The target, a bacterial cupin domain-containing protein: MMIEEQPWGRLEWMVSGALGNSTTMTVGRCYIRPGEQNPRHYHPNCDEVLHVLQGTIEHSVDDERVRMGPGDTISIPAGRVHNARNLGADEAIFVIAFSSPERQVVGE

The starting binder, a 79-residue minibinder: SSASKYLMGGEQFMEFLIEFAFELAKNVGDEADFLAAIELLEEMFENYAEKKGLSEEEIENFERTIANFRERVLEELRR

Computed backbone of the complex, before any changes:
């Protein structure tokens, strides 16, 4: 497992090309601190599936926004600008899965 | 209303879980890595099942399917 620290939280990678345990996918957990959000970005080379494990987030894809809680899942096509904002008082935790062993990240 | 076209319906979600399990078996060759990833898949299902109020039968069917799948993969990895 590989941890990527961020000012707003962290990413924990479990499956990826970089870890040497997949040639087709990247899978991890994303943790966002209360009141924080990750930057808007997109993935040019892969689709993303996001499933909420804990907390309440406002997820945006392009100009659409949706509130998501535990058990909700969203699919984000490659190239769509998106981010998640933690609406709660506790850490938000969600699974992120990508259709590439090496996800690319491009800032808005 | 604010329903997003990007939200997965239940059928899409279950198809995703099955595809996810299959990809893990194809690609993850280390027992510890596989167990960690399959546990994550089980957490996703449990949250979904609670959110949607799935029947006891639906839950048991899926859990049995995943348990059998996990056992087969572990047998292959341990050879």
């Amino acid at each position: 497992m590989m941890i990527e620290e961020q000012p707003w939280g962290r990413l924990e990678w479990m499956v990826s090309g970089a870890l040497g345990n997949s040639t087709t996918m990247t899978v991890g957990r994303c943790y966002i601190r209360p009141g924080e959000q990750n930057p808007r970005h997109y993935h040019p080379n892969c689709d993303e599936v996001l499933h909420v494990l804990q907390g309440t987030i406002e997820h945006s894809v392009d100009d659409e926004r949706v509130r998501m809680g535990p058990g909700d899942t969203i699919s984000i096509p490659a190239g769509r600008v998106h981010n998640a904002r933690n609406l709660g008082a506790d850490e938000a935790i969600f699974v992120i899965a990508f259709s590439s062993p090496e996800r690319q990240v491009v800032g808005e | 209303s604010s329903a997003s076209k990007y939200l997965m319906g239940g059928e899409q979600f279950m198809e995703f879980l099955i595809e996810f399990a299959f990809e893990l078996a194809k690609n993850v060759g280390d027992e510890a890595d596989f167990l960690a990833a399959i546990e994550l898949l089980e957490e996703m299902f449990e949250n979904y099942a609670e959110k949607k109020g799935l029947s006891e039968e639906e839950i048991e069917n899926f859990e049995r399917t995943i348990a059998n799948f996990r056992e087969r993969v572990l047998e292959e990895l341990r050879r």

The binder's N-terminal loop runs along the target strand containing T73 and S75. Its two helices cover neighboring strands, including target V49, H51 and V95, and reach the loop from N21 to M25. All structures and outcomes here are computational predictions, untested by experiment.

Each round starts from the reference, the best design so far. Swapped residues are the binder's, and the partners they touch are the target's.

Round 1. Loop residue K5 grazes E64, F16 in helix 1 packs against V49, and K51 in helix 2 touches G71 and salt-bridges D72. What do K5Q, F16H and K51T do?

Result: The design ranks far worse. Q5 hydrogen-bonds to E64, but H16 only brushes V49 and T51 touches P70 instead. Losing both nonpolar packing and a charge pair probably outweighs the new bond.

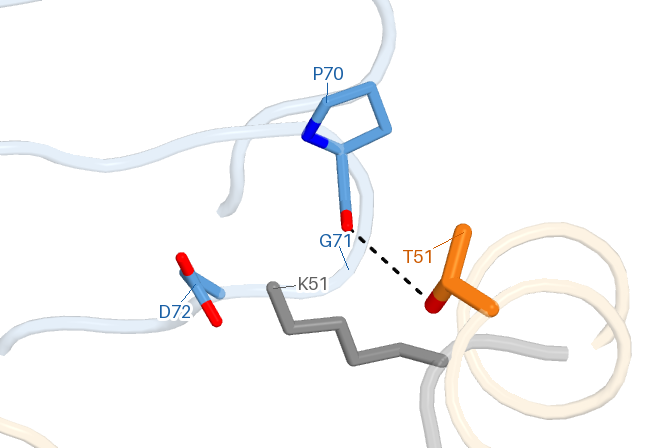
K51T beside target P70, G71 and D72, with the old side chain gray, the new one orange and target residues blue. Dashes in these pictures mark polar contacts in a single prediction; only those that persist from model to model count as bonds in the text.

Round 2. E23 in helix 1 hydrogen-bonds to T24 and rests on M25, while K51 pairs with D72. How do E23F and K51N fare?

Result: The calculation disfavors them. F23 packs on T24 and M25 without the hydrogen bond, and N51 moves to P70. Binder K52 takes over the D72 salt bridge, apparently without making up the loss.

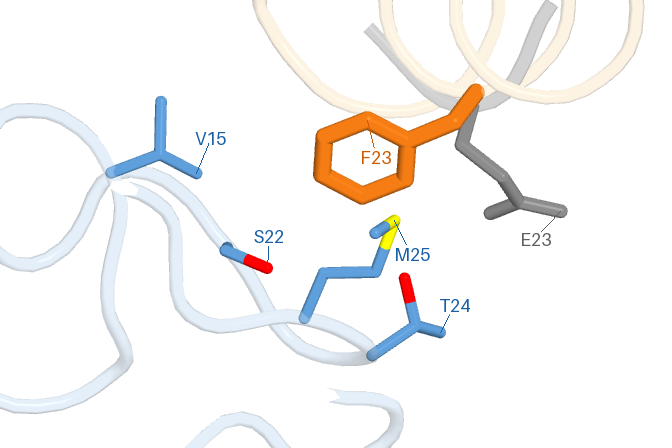
E23F near target T24 and M25.

Round 3. F20 lies on M25 and V27, and L40 in helix 2 on M14, R29 and V95. What follows from F20W and L40F?

Result: This pair scores below the reference. W20 adds A97 and F40 adds V27 and G28, but binder E23 and V28 lose contacts. The larger rings may push their neighbors off the surface.

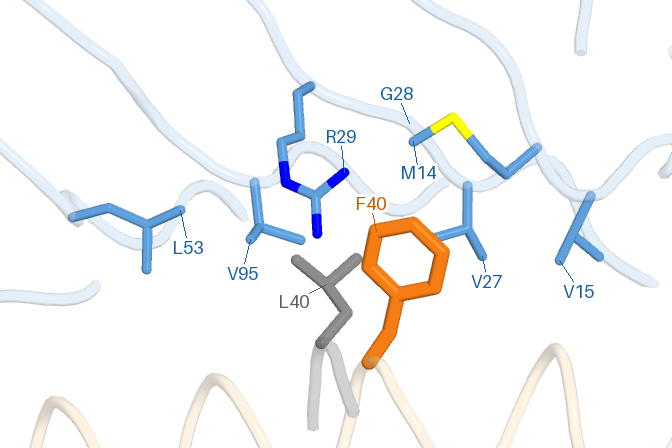
L40F among target M14, V27, R29 and V95.

Round 4. L7 nestles against V66, M68 and I74. In helix 2, E43 salt-bridges R29 and Y48 skims H51 and G71. What about L7F, E43I and Y48T?

Result: They rank far worse, with no reliable binding arrangement predicted. Phenylalanine might crowd the leucine's niche, but any of the three could be responsible.

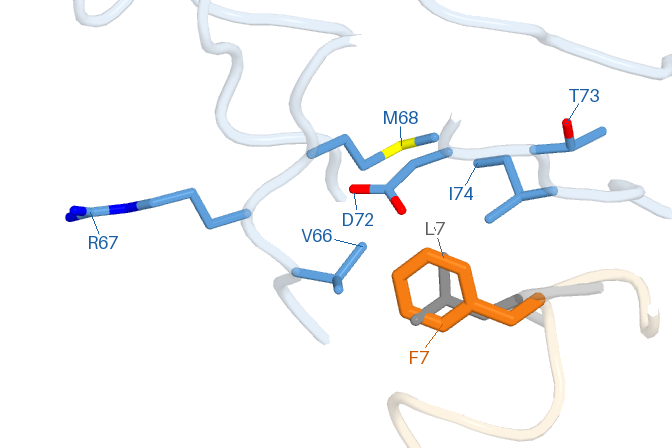
L7F with target V66, M68 and I74.

Round 5. Y6 covers V61, I74 and P77, N27 in helix 1 hydrogen-bonds to T23 and T24, and M44 in helix 2 contacts H51 and V95. Where do Y6Q, N27V and M44F lead?

Result: The design falls far below the reference and cannot be placed with confidence. Losing an aromatic ring, losing a polar amide or stiffening a flexible side chain could each contribute.

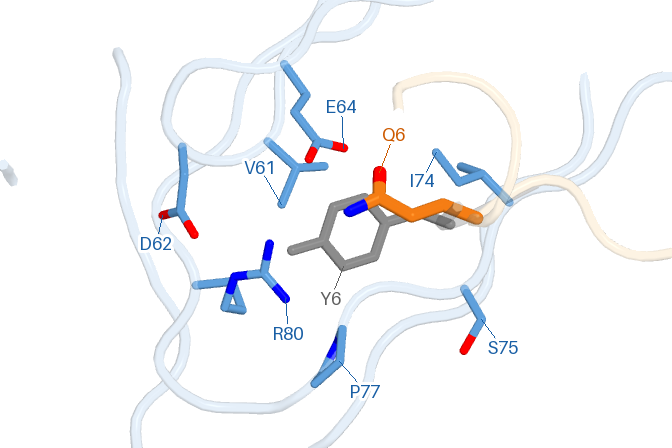
Y6Q with target V61, I74 and P77.

Round 6. S2, near the N-terminus, grazes R65, and N27 bonds to T23 and T24. What is the effect of S2K and N27D?

Result: The ranking is essentially unchanged, so the reference stays. K2 skims V66, and D27 hydrogen-bonds to S22, T23 and T24. Aspartate seems to suit this hydroxyl-rich loop, though the extra bonds bring no net gain.

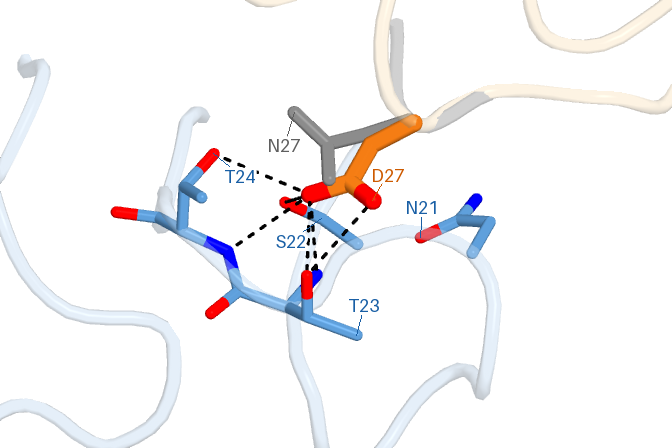
N27D beside target S22, T23 and T24.

Round 7. E23 bonds to T24, D33 in helix 2 bonds to N21, and E43 pairs with R29. How does the design respond to E23D, D33N and E43G?

Result: It is strongly disfavored. D23 bonds to S22 and T24, N33 switches to the backbone of M1, and G43 hardly reaches L53. Binder L7 also loses I74. Glycine may weaken helix 2, letting the interface shift.

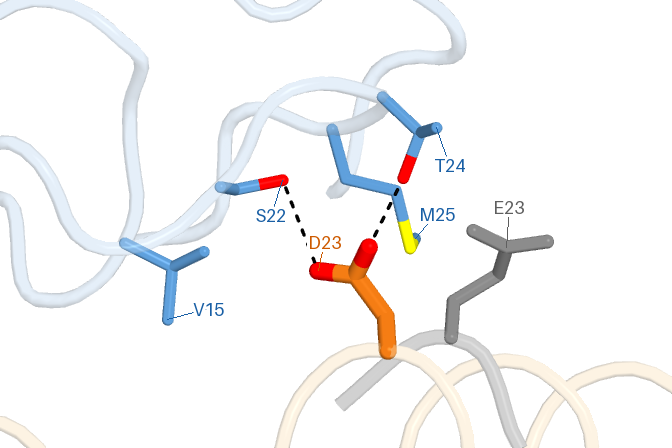
E23D near target S22, T24 and M25.

Round 8. F20 packs on M25 and V27, and V28, just past helix 1, on V15. N47 in helix 2 lightly touches a patch including L53 and P70. What do F20L, V28I and N47L bring?

Result: The design ranks better and becomes the reference, carrying all three swaps forward. L20 keeps M25, I28 brushes V15 and N21, and L47 packs against L53 and P70. Leucine plausibly suits that nonpolar patch better than an amide does, though no swap is tested alone.

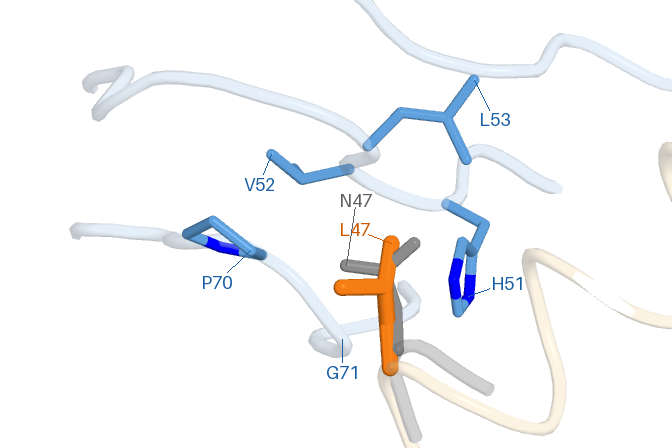
N47L with target L53 and P70.

Round 9. F13 in helix 1 packs against H51 and T73, N27 bonds to T23 and T24, and L40 touches M14 and V95. How do F13L, N27L and L40V compare?

Result: They score far below the reference. L13 loses H51, L27 contacts V15 and S22 without hydrogen bonds, and V40 keeps both partners. The missing ring and polar bonds are likely costs.

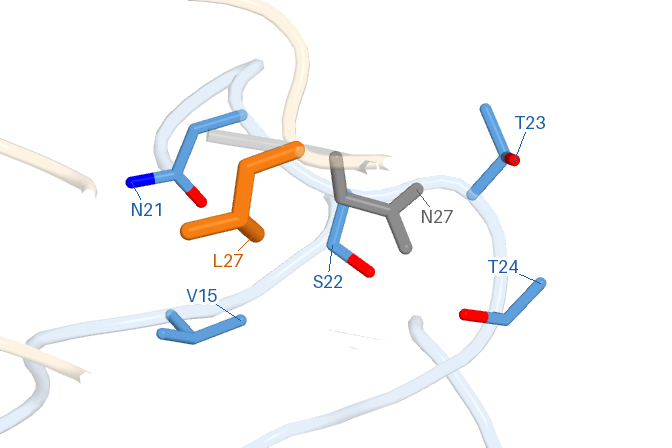
N27L near target V15 and the N21 to T24 loop.

Round 10. N27 touches S22 and bonds to T23 and T24, while the C-terminal R79 has no lasting partner. What happens with N27Q and R79K?

Result: The calculation favors the pair, and both enter the reference. Q27 keeps the bonds to T23 and packs against S22 and T24. Since K79 also makes no lasting contact, glutamine's fit is the likelier cause.

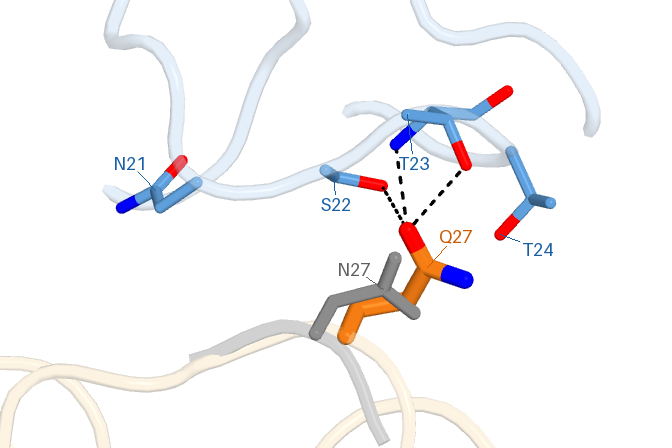
N27Q beside target S22, T23 and T24.

Round 11. Q27 bonds to T23 and packs on S22 and T24. In helix 2, A36 grazes M14 and K52 has no regular partner. What comes of Q27N, A36E and K52H?

Result: The variant ranks worse. N27 bonds to T23 and T24 but loses the T23 backbone, E36 packs on M14, and H52 stays unengaged. That lost bond, or a charge against methionine, may be the cost.

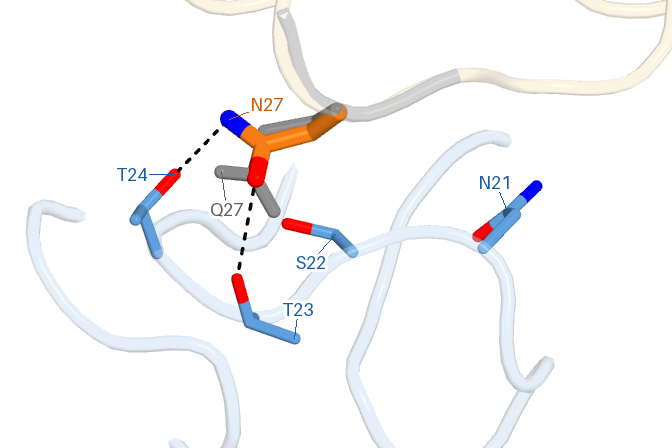
Q27N with target residues N21 to T24.

Round 12. Q27 lies along S22 to T24, and K51 salt-bridges D72 and bonds to the P70 backbone. How do Q27N and K51R perform?

Result: Together they score below the reference. N27 loses the T23 backbone bond and its packing on T24. R51 keeps the salt bridge but loses P70, suggesting that charge alone may not replace lysine's fit.

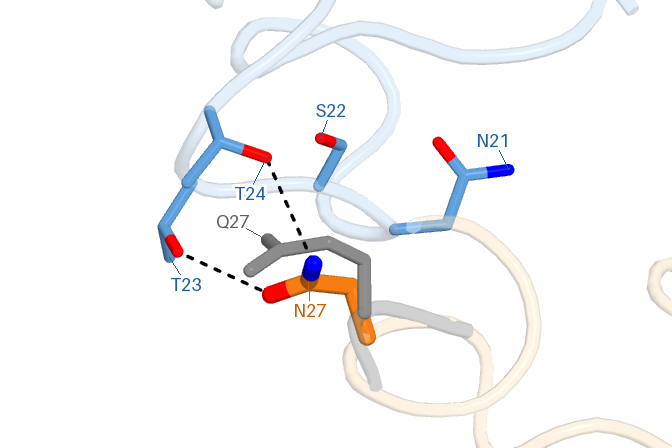
Q27N near target T23 and T24.

Round 13. Q27 bonds to T23, and D33 to N21. What is the outcome of Q27N with D33F?

Result: The combination is disfavored. N27 merely packs on S22, and F33 moves to M14 and V15. Both give up their hydrogen bonds to the target loop, which the new nonpolar contacts apparently cannot replace.

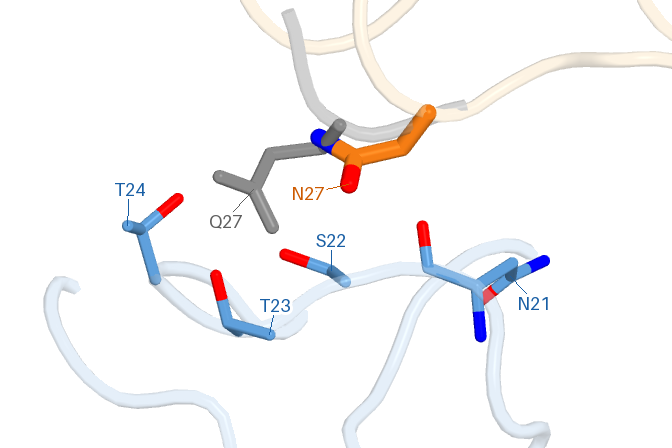
Q27N alongside target S22 and T23.

Round 14. In helix 1, L20 rests on M25 and L24 on V15, while K51 engages P70 and D72. What do L20F, L24F and K51R change?

Result: This design ranks far worse. F20 reaches M25, V27 and A97, F24 leaves V15 and barely meets V27, and R51 keeps only its salt bridge. As in round 3, extra bulk may fit poorly.

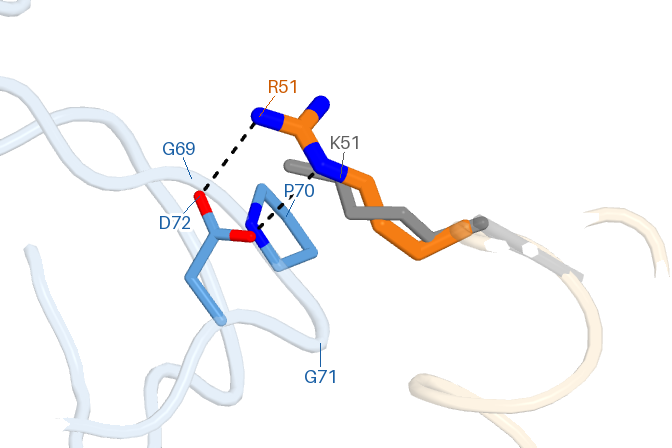
K51R beside target P70 and D72.

Round 15. Y6 packs on V61, I74 and P77 and bonds to R80, E23 contacts T24 and M25, and M44 meets H51 and V95. How do Y6M, E23W and M44Y turn out?

Result: They are heavily disfavored, and the prediction settles on no dependable pose. As in round 5, position 6 loses a ring while 44 gains one, so their effects cannot be separated.

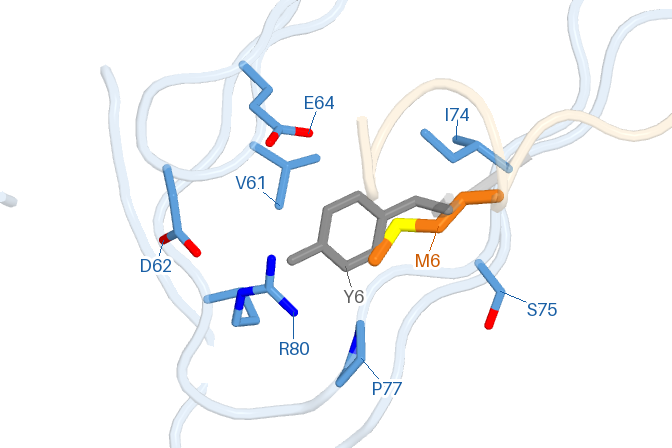
Y6M with target V61, I74, P77 and R80.

Round 16. F13 sits on H51 and T73, and L40 on M14 and V95. What results from F13E and L40S?

Result: The score lands far below the reference, and the binder's placement is uncertain. Two hydrophobic side chains become polar, probably leaving little to bury against the target's strands.

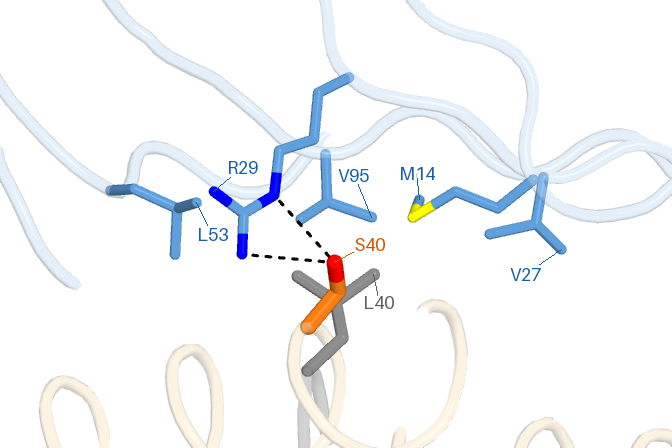
L40S with target M14 and V95.

Round 17. E23 bonds to T24, Q27 bonds to T23, and Y48 skims G71. What do E23R, Q27D and Y48F do?

Result: The design ranks about level, and the reference stands. R23 retains only M25, D27 bonds along S22 to T24, and F48 still skims G71. Either E23's charge and bond matter little, or D27 compensates.

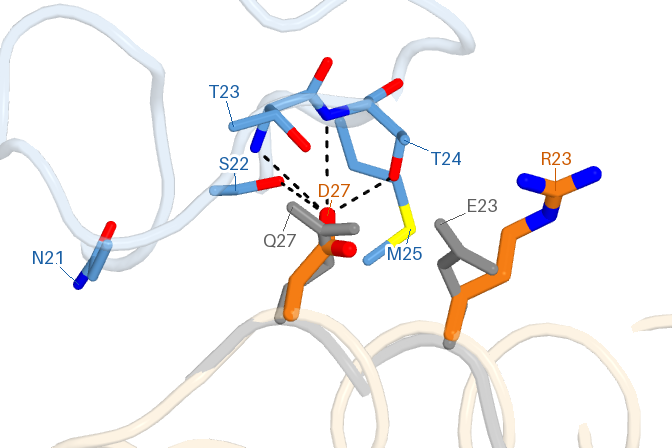
Q27D and E23R beside target S22 to M25.

The best design carries F20L, N27Q, V28I, N47L and R79K, ranks better than the start, and has a confidently predicted interface: SSASKYLMGGEQFMEFLIELAFELAKQIGDEADFLAAIELLEEMFELYAEKKGLSEEEIENFERTIANFRERVLEELRK

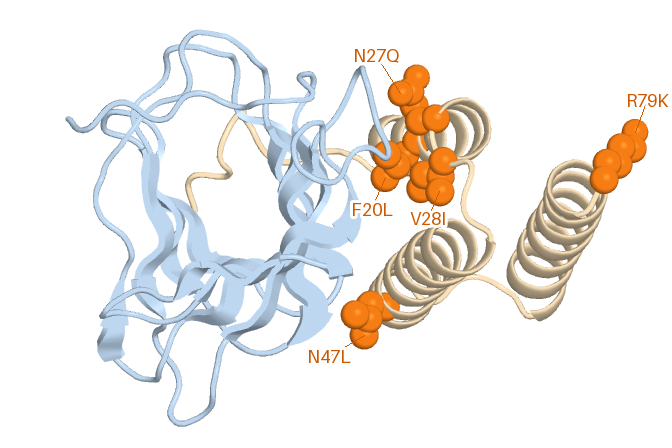
The final complex, with the target pale blue, the binder pale orange and changed side chains as orange spheres.

The predictions favor keeping the binder's loop paired with the target strand, through backbone bonds from Y6 to S75 and M8 to T73, with L7 against V66, M68 and I74. Over the strands they favor hydrophobic side chains: binder F13 on target H51 and T73, F16 on V49, L40 and M44 on V95, and leucines at 20, 24 and 47 on M25, V15 and L53 respectively.

At the edges, they favor polar partners: glutamine or perhaps aspartate at binder position 27 for target S22 to T24, D33 for N21, and K51 for P70 and D72. Designs that enlarge positions 20, 24, 40 or 44, remove the rings at 6 or 13, or make 27 or 33 nonpolar are disfavored. Because every round combines swaps, these preferences remain inferences for any single position.